Engineer: The binder covers an exposed strand and a neighbouring hydrophobic patch on a bacterial peptidase S24/S26A/S26B/S26C domain-containing protein.

The target sequence, possibly a single domain, is: MLLSVFKVKGHSMEPFIKEGSLLITSSIPFYIIKPREKDIILFKSQGKTIVKRIVGKEKNTYFVEGDNKSDSKKFGAVSRSDILGRVVLKI

The starting minibinder, 90 residues long, is: NNENYGAQYGMTFLELLEFVLLVDKTKGKKSLSYYKKYMKNKHGVSDDMVENTFNVLKRKGVKKVAKKLLKVAKLQFGPRAKAIVIYLKQ

Backbone model:
């Protein structure tokens, strides 16, 4: 998945990314620089493609959260191998 | 109620770029039916995808979105980006 377009469903990345936003994602940045805190990533989990922000990392494990402050549920830990790409543009 | 996930959009990046450049070139003055027919005939894009994308362009500004997509294309495709854009504008 080098360059892809996704439509956002749900509210966990609000206020920055609203439901219905179009996201352009690329896997190329992560071949040069490993994923970092504050990157917004697309990753696979249980057959779904999920968008969250990296809020911490430990070795090859990345801790992710939605941006919505009213969201009491965090997604948790994501392995590097499940990360599909970085959000490079939202529309 | 706060679950957020992406669904793959019914246009590829290049189809989206082509559509946005078409709307920009025509100044948005063609009918929505014109854009639907164009994208369906050329790329098999559904009427719903064209309409949704057109509404996004109206809200965000066609020229602003075009500039952002062109920047992504240049970063992604490097020297080939110019030739790709020329092809899409045919």

How do they meet?

Analyst: Binder residues 5 to 9 make backbone hydrogen bonds with target V5, K7, K9 and T49, while the binder's first and fourth helices cover nonpolar residues such as target L3, I24 and L89. Every structure and binding verdict here is computed rather than measured.

Engineer: Is binding to the target enhanced by the Y9M variant?

Analyst: Yes, predicted binding is greatly enhanced, making this the current lead. In the binder's strand, tyrosine lies against target V5, K7 and L22, whereas methionine meets S4 and F6. The pose shifts: binder G6 replaces Y5 in pairing with target K9, and binder A7 replaces G6 opposite target T49. This new alignment may matter more than methionine itself.

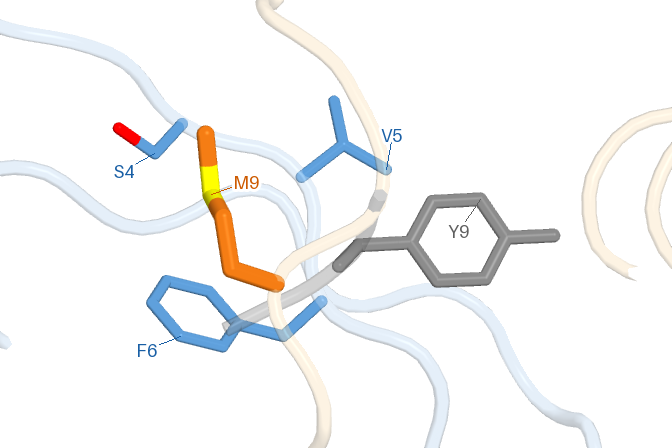
Y9M beside target S4, V5 and F6 in blue, with the old side chain in gray laid onto the new pose and the new one in orange. In every panel, a dashed line is a polar contact in that particular model; the text goes by what most predictions agree on, which may be fewer bonds.

Engineer: Evaluate the effect of A7H on affinity for the target.

Analyst: Predicted affinity decreases sharply. The strand alanine touches target F6 and pairs with T49, but histidine keeps no stable contact, and neighbouring backbone bonds to target K7 and K9 disappear. The ring probably cannot fit where the methyl group sits, so alanine stays.

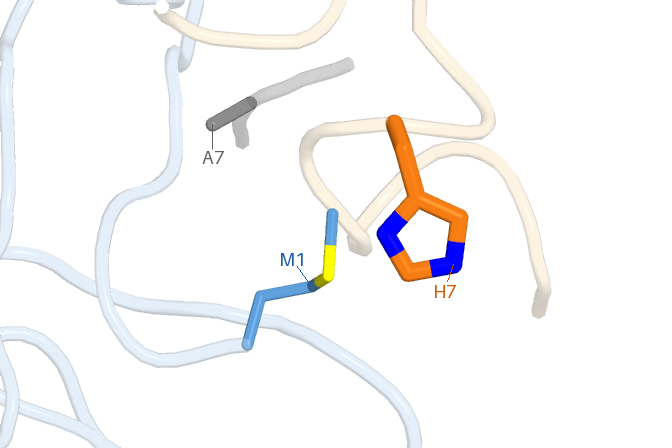
A7H with target M1, the old binder laid onto the new pose.

Engineer: Is the Q76F variant a poorer binder than the current lead?

Analyst: No, it is predicted to bind better and becomes the current lead. Glutamine, in the binder's fourth helix, reaches only target L3. Phenylalanine also reaches S26, I28, P29 and V88, and binder V72 settles against target L3. A large hydrophobic ring seems to suit this mostly nonpolar patch better than an amide.

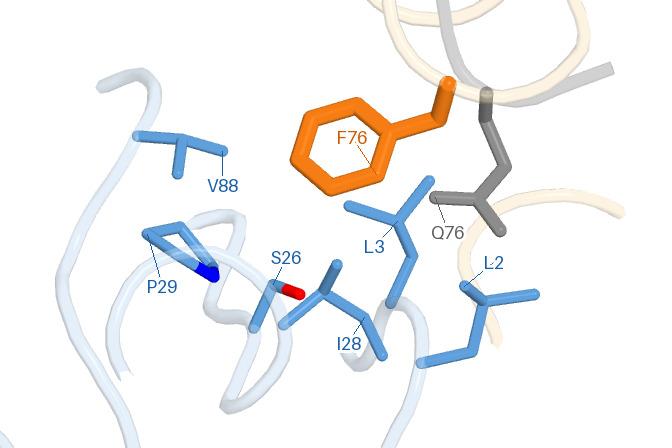
Q76F among target L3, S26, I28, P29 and V88.

Engineer: Does E3K make the association less stable?

Analyst: No, modelled stability is about the same, and the substitution is not kept. The binder's loop glutamate has no lasting partner, and lysine only grazes target K48, perhaps too lightly for the charge reversal to matter.

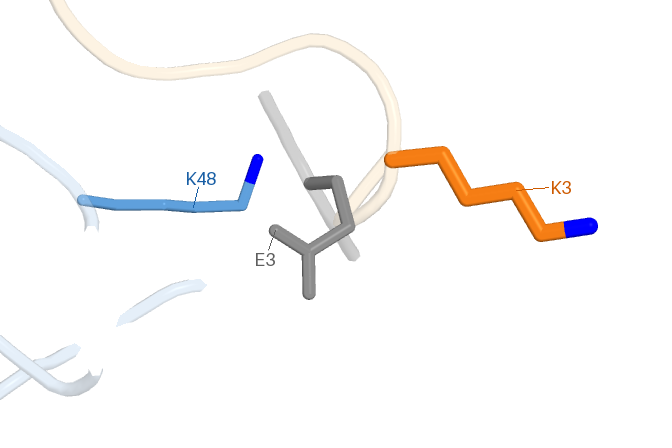
E3K near target K48.

Engineer: Is binding enhanced by F76H?

Analyst: No, predicted binding is diminished, so phenylalanine stays. Histidine retains target L3 but lets go of S26, I28, P29 and V88. Aromaticity alone appears insufficient, since this smaller, more polar ring covers as little of the patch as glutamine does.

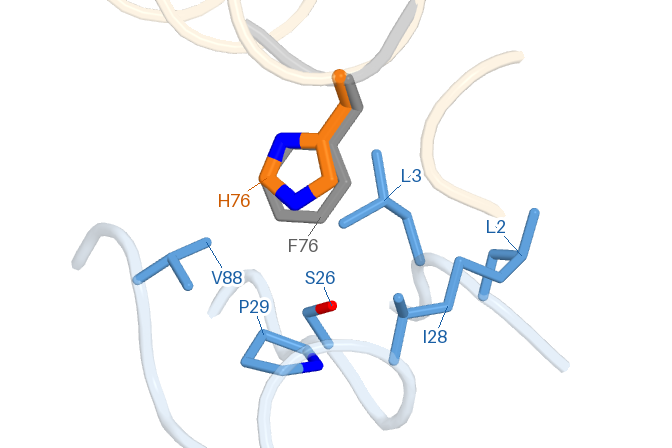
F76H among target L3, S26, I28, P29 and V88.

Engineer: How does G10F affect affinity?

Analyst: There is no discernible effect on computed affinity, and glycine stays. Phenylalanine preserves this strand position's backbone bond to target V5 and adds contact with V5, F6, K7 and L22. However, binder M11 loses its backbone bond and packing with target V5, and binder M9 leaves target S4. The gains and losses plausibly cancel.

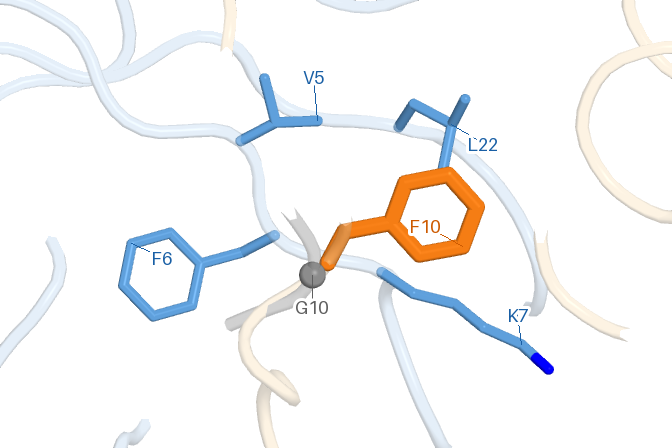
G10F beside target V5, F6, K7 and L22.

Engineer: Is the I86K variant a poorer binder?

Analyst: No, it is predicted to be equivalent, and the current lead stands. Neither isoleucine nor lysine engages the target from this spot in the binder's fifth helix, which may be why the added charge is tolerated.

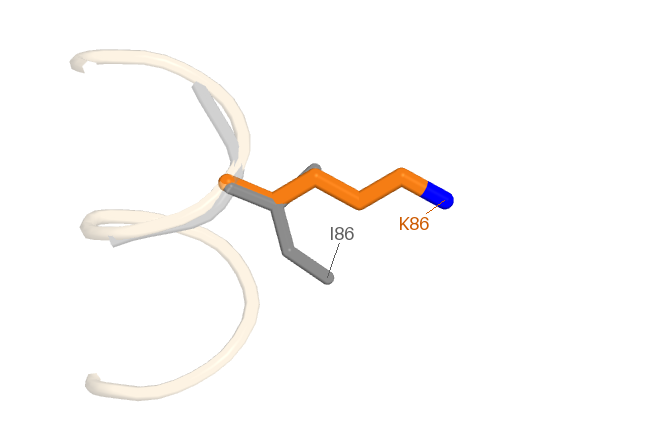
I86K, with no target residue close enough to draw.

Engineer: Does K36R destabilize the association?

Analyst: No, expected stability is about the same, so it is set aside. The substitution preserves a positive charge in the binder's second helix, where neither side chain holds on to the target.

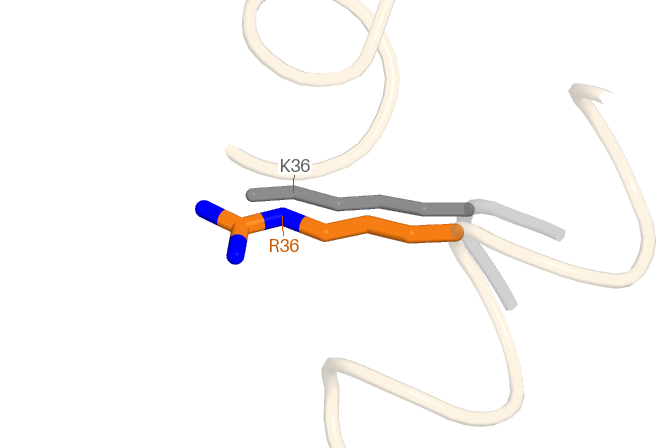
K36R, with no target residue within drawing range.

Engineer: Does F76Y enhance binding?

Analyst: No, predicted binding is essentially unaltered, and phenylalanine remains. Tyrosine still rests against target L3, S26 and I28, though it gives up P29 and V88. A six-membered aromatic ring covering that part of the patch seems to be enough.

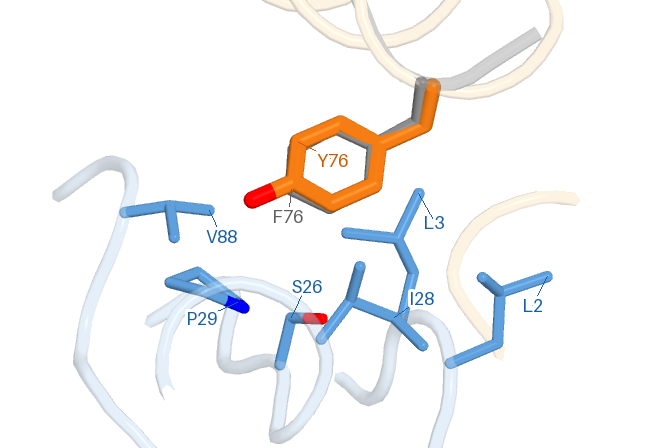
F76Y among target L3, S26, I28, P29 and V88.

Engineer: Evaluate the effect of G6Y/Q8E/M9Y/T53R on affinity.

Analyst: Modelled affinity decreases greatly, and the set is dropped. Binder positions 6 and 8 lose their backbone bonds to target K9 and K7, position 9 trades target S4 and F6 for a faint touch on V5, and binder M11 comes unpaired. In the third helix, arginine contacts target L22 as threonine does. Disrupted strand pairing is the likely cause, but this trial cannot assign it to one substitution.

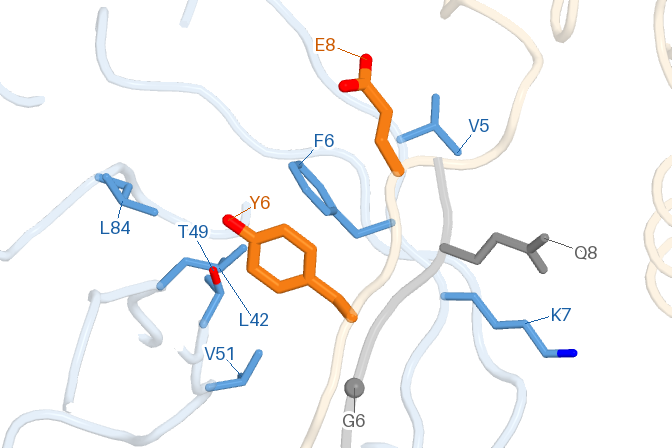
G6Y/Q8E near target V5, F6, K7 and T49, the old binder laid onto the new pose.

Engineer: Is the K60Q variant a poorer binder than the current lead?

Analyst: No, it is an equivalent binder in the predictions and is not adopted. Lysine in the binder's third helix sits near the similarly charged target K90. Glutamine removes that pairing, touches target I91 and hydrogen-bonds to its backbone. These favorable-looking contacts do not explain the unchanged result.

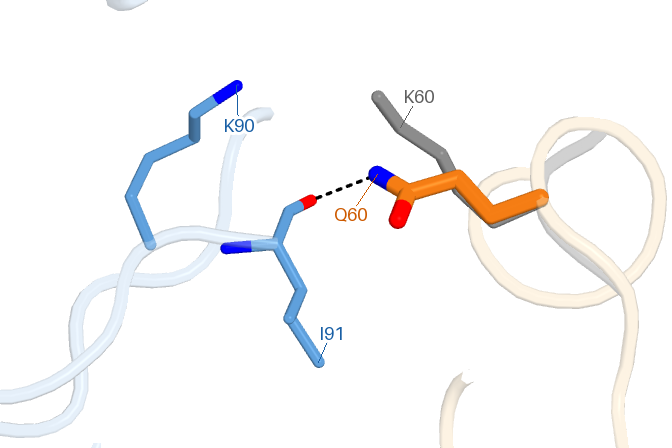
K60Q beside target K90 and I91.

Engineer: Does N2Y/E3D/V56R/F77K make the association less stable?

Analyst: Yes, the modelled association becomes much less stable, so none of these is kept. Binder position 77 loses target L3, and binder G10 and M11 lose their backbone bonds to target V5. The third-helix arginine adds hydrogen bonds to target S21 and I91, while the new loop residues find no firm partner. Lost hydrophobic cover and strand pairing may outweigh the new bonds, though the individual effects are unresolved.

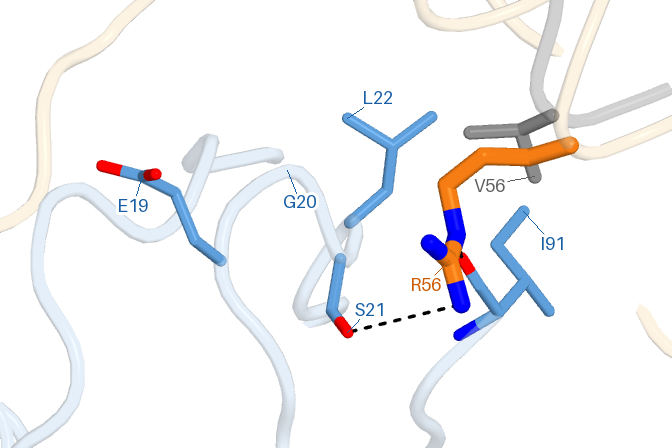
V56R near target G20, S21, L22 and I91.

Engineer: Is binding enhanced by N52L?

Analyst: No, it is predicted to be diminished, and asparagine stays. From the binder's third helix, asparagine touches target K7 and hydrogen-bonds to the backbone of G20. Leucine adds contact with target L22 but cannot make that bond, and the salt bridge from binder D48 to target K7 also goes. Those polar links appear worth more than extra nonpolar contact.

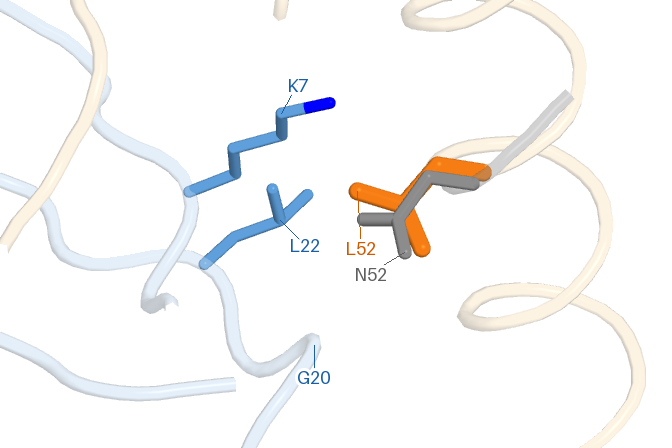
N52L beside target K7, G20 and L22.

Engineer: What does E3K/Y5G/M9Y/K36R do to affinity?

Analyst: Predicted affinity increases, and this becomes the current lead. At binder loop position 5, tyrosine's contact with target I50 gives way to hydrogen bonds from glycine's backbone to target S12 and V51. Binder Y9 meets target S4 and F6 just as methionine does, so either fits this alignment. Binder K3 approaches the like-charged target K48, binder R36 stays uninvolved, and binder V56 loses target I91.

E3K and K36R each change little alone. Glycine's flexibility may therefore be helping, by letting the loop pair with the target, but no trial isolates Y5G.

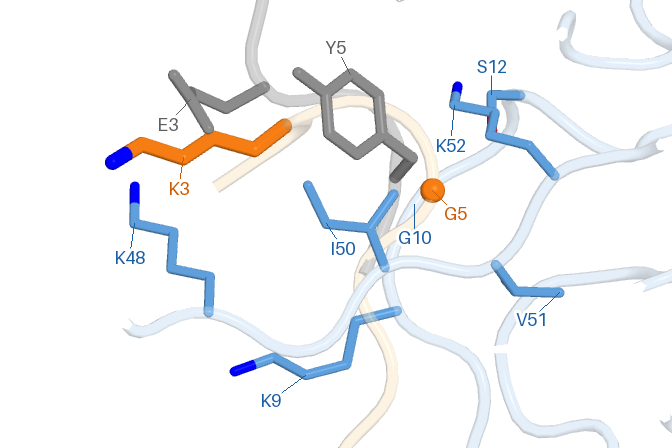
Y5G/E3K near target S12, K48, I50 and V51.

Engineer: Is the T12S variant a poorer binder?

Analyst: No, it is computed to be equivalent, and threonine stays. This binder strand residue only brushes target L3 and V5, and serine adds a similarly faint touch on S4. Threonine's methyl group apparently contributes little.

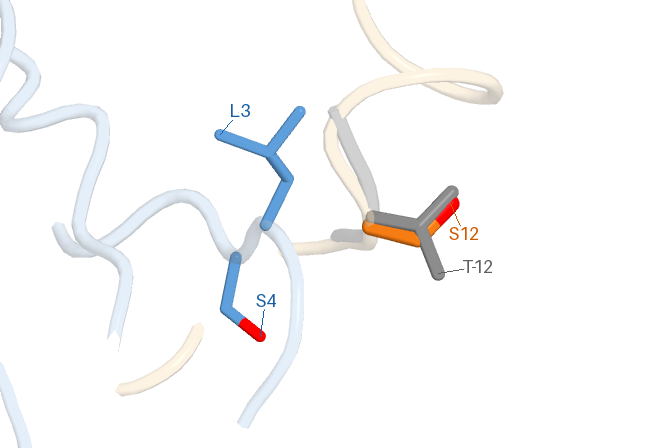
T12S beside target L3 and S4.

Engineer: Does V85I make the complex less stable?

Analyst: No, predicted stability is about the same, so valine remains. Both branched side chains sit in the binder's fifth helix without a persistent target contact, presumably leaving the extra carbon nothing to add.

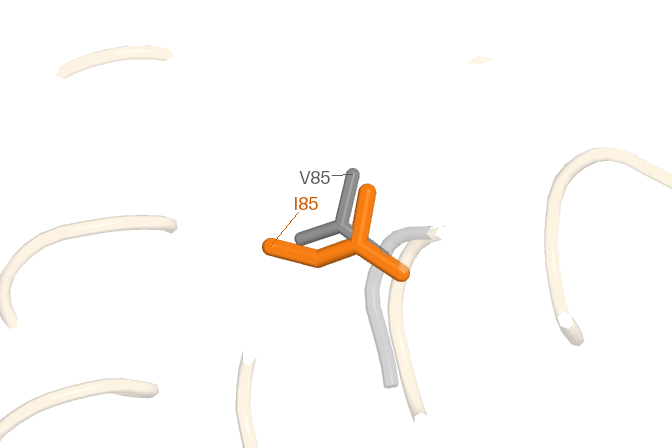
V85I, with no target residue near enough to show.

Engineer: Is binding enhanced by N4F?

Analyst: No, modelled binding is essentially unaltered, and asparagine stays. This binder loop position exchanges contact with target S12 for a hydrogen bond from its backbone to target K52. The ring finds no surface to settle on, and the exchange seems even.

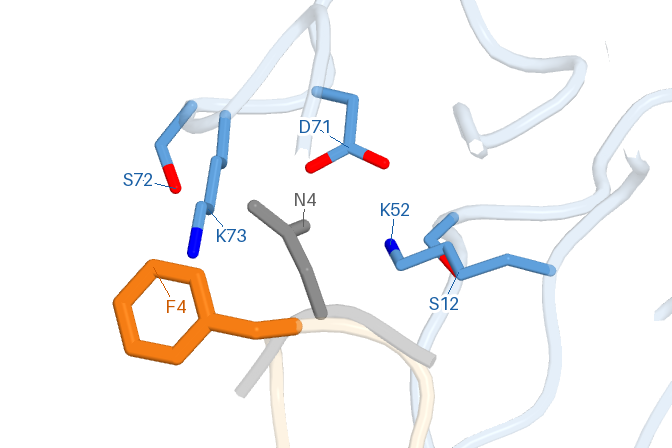
N4F near target S12, K52, D71 and K73.

Engineer: Which design ranks highest overall?

Analyst: The current lead, which differs from the start by E3K/Y5G/K36R/Q76F, with position 9 back at tyrosine. It is predicted to bind far better than the start, with a confidently modelled interface.

Its sequence is: NNKNGGAQYGMTFLELLEFVLLVDKTKGKKSLSYYRKYMKNKHGVSDDMVENTFNVLKRKGVKKVAKKLLKVAKLFFGPRAKAIVIYLKQ

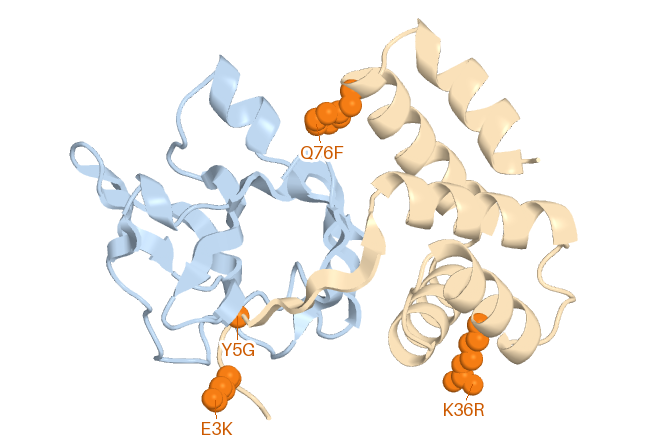
The whole final complex, with the target pale blue, the binder pale orange and side chains that differ from the start as orange spheres.

Engineer: What does this target want from a binder?

Analyst: The predictions favor backbone pairing from binder residues 5 to 11 onto target V5, K7, K9, T49 and V51. Small residues suit the beginning of that stretch: alanine at 7 and, on evidence from combined substitutions only, glycine at 5 and 6. Position 9 accepts methionine or tyrosine against target S4 and F6.

They also favor phenylalanine or tyrosine at binder position 76, over target L3, S26 and I28, with binder F13, L16, L69, V72 and F77 supplying further hydrophobic cover. Near target K7 and G20, the preference is for polar links from binder D48 and N52.

The things to avoid are histidine at binder position 7 or 76, glutamine at 76, leucine at 52, and combinations that unpair the strand or put a charge at 77. An added contact alone does not promise better predicted binding, especially when it displaces an existing one.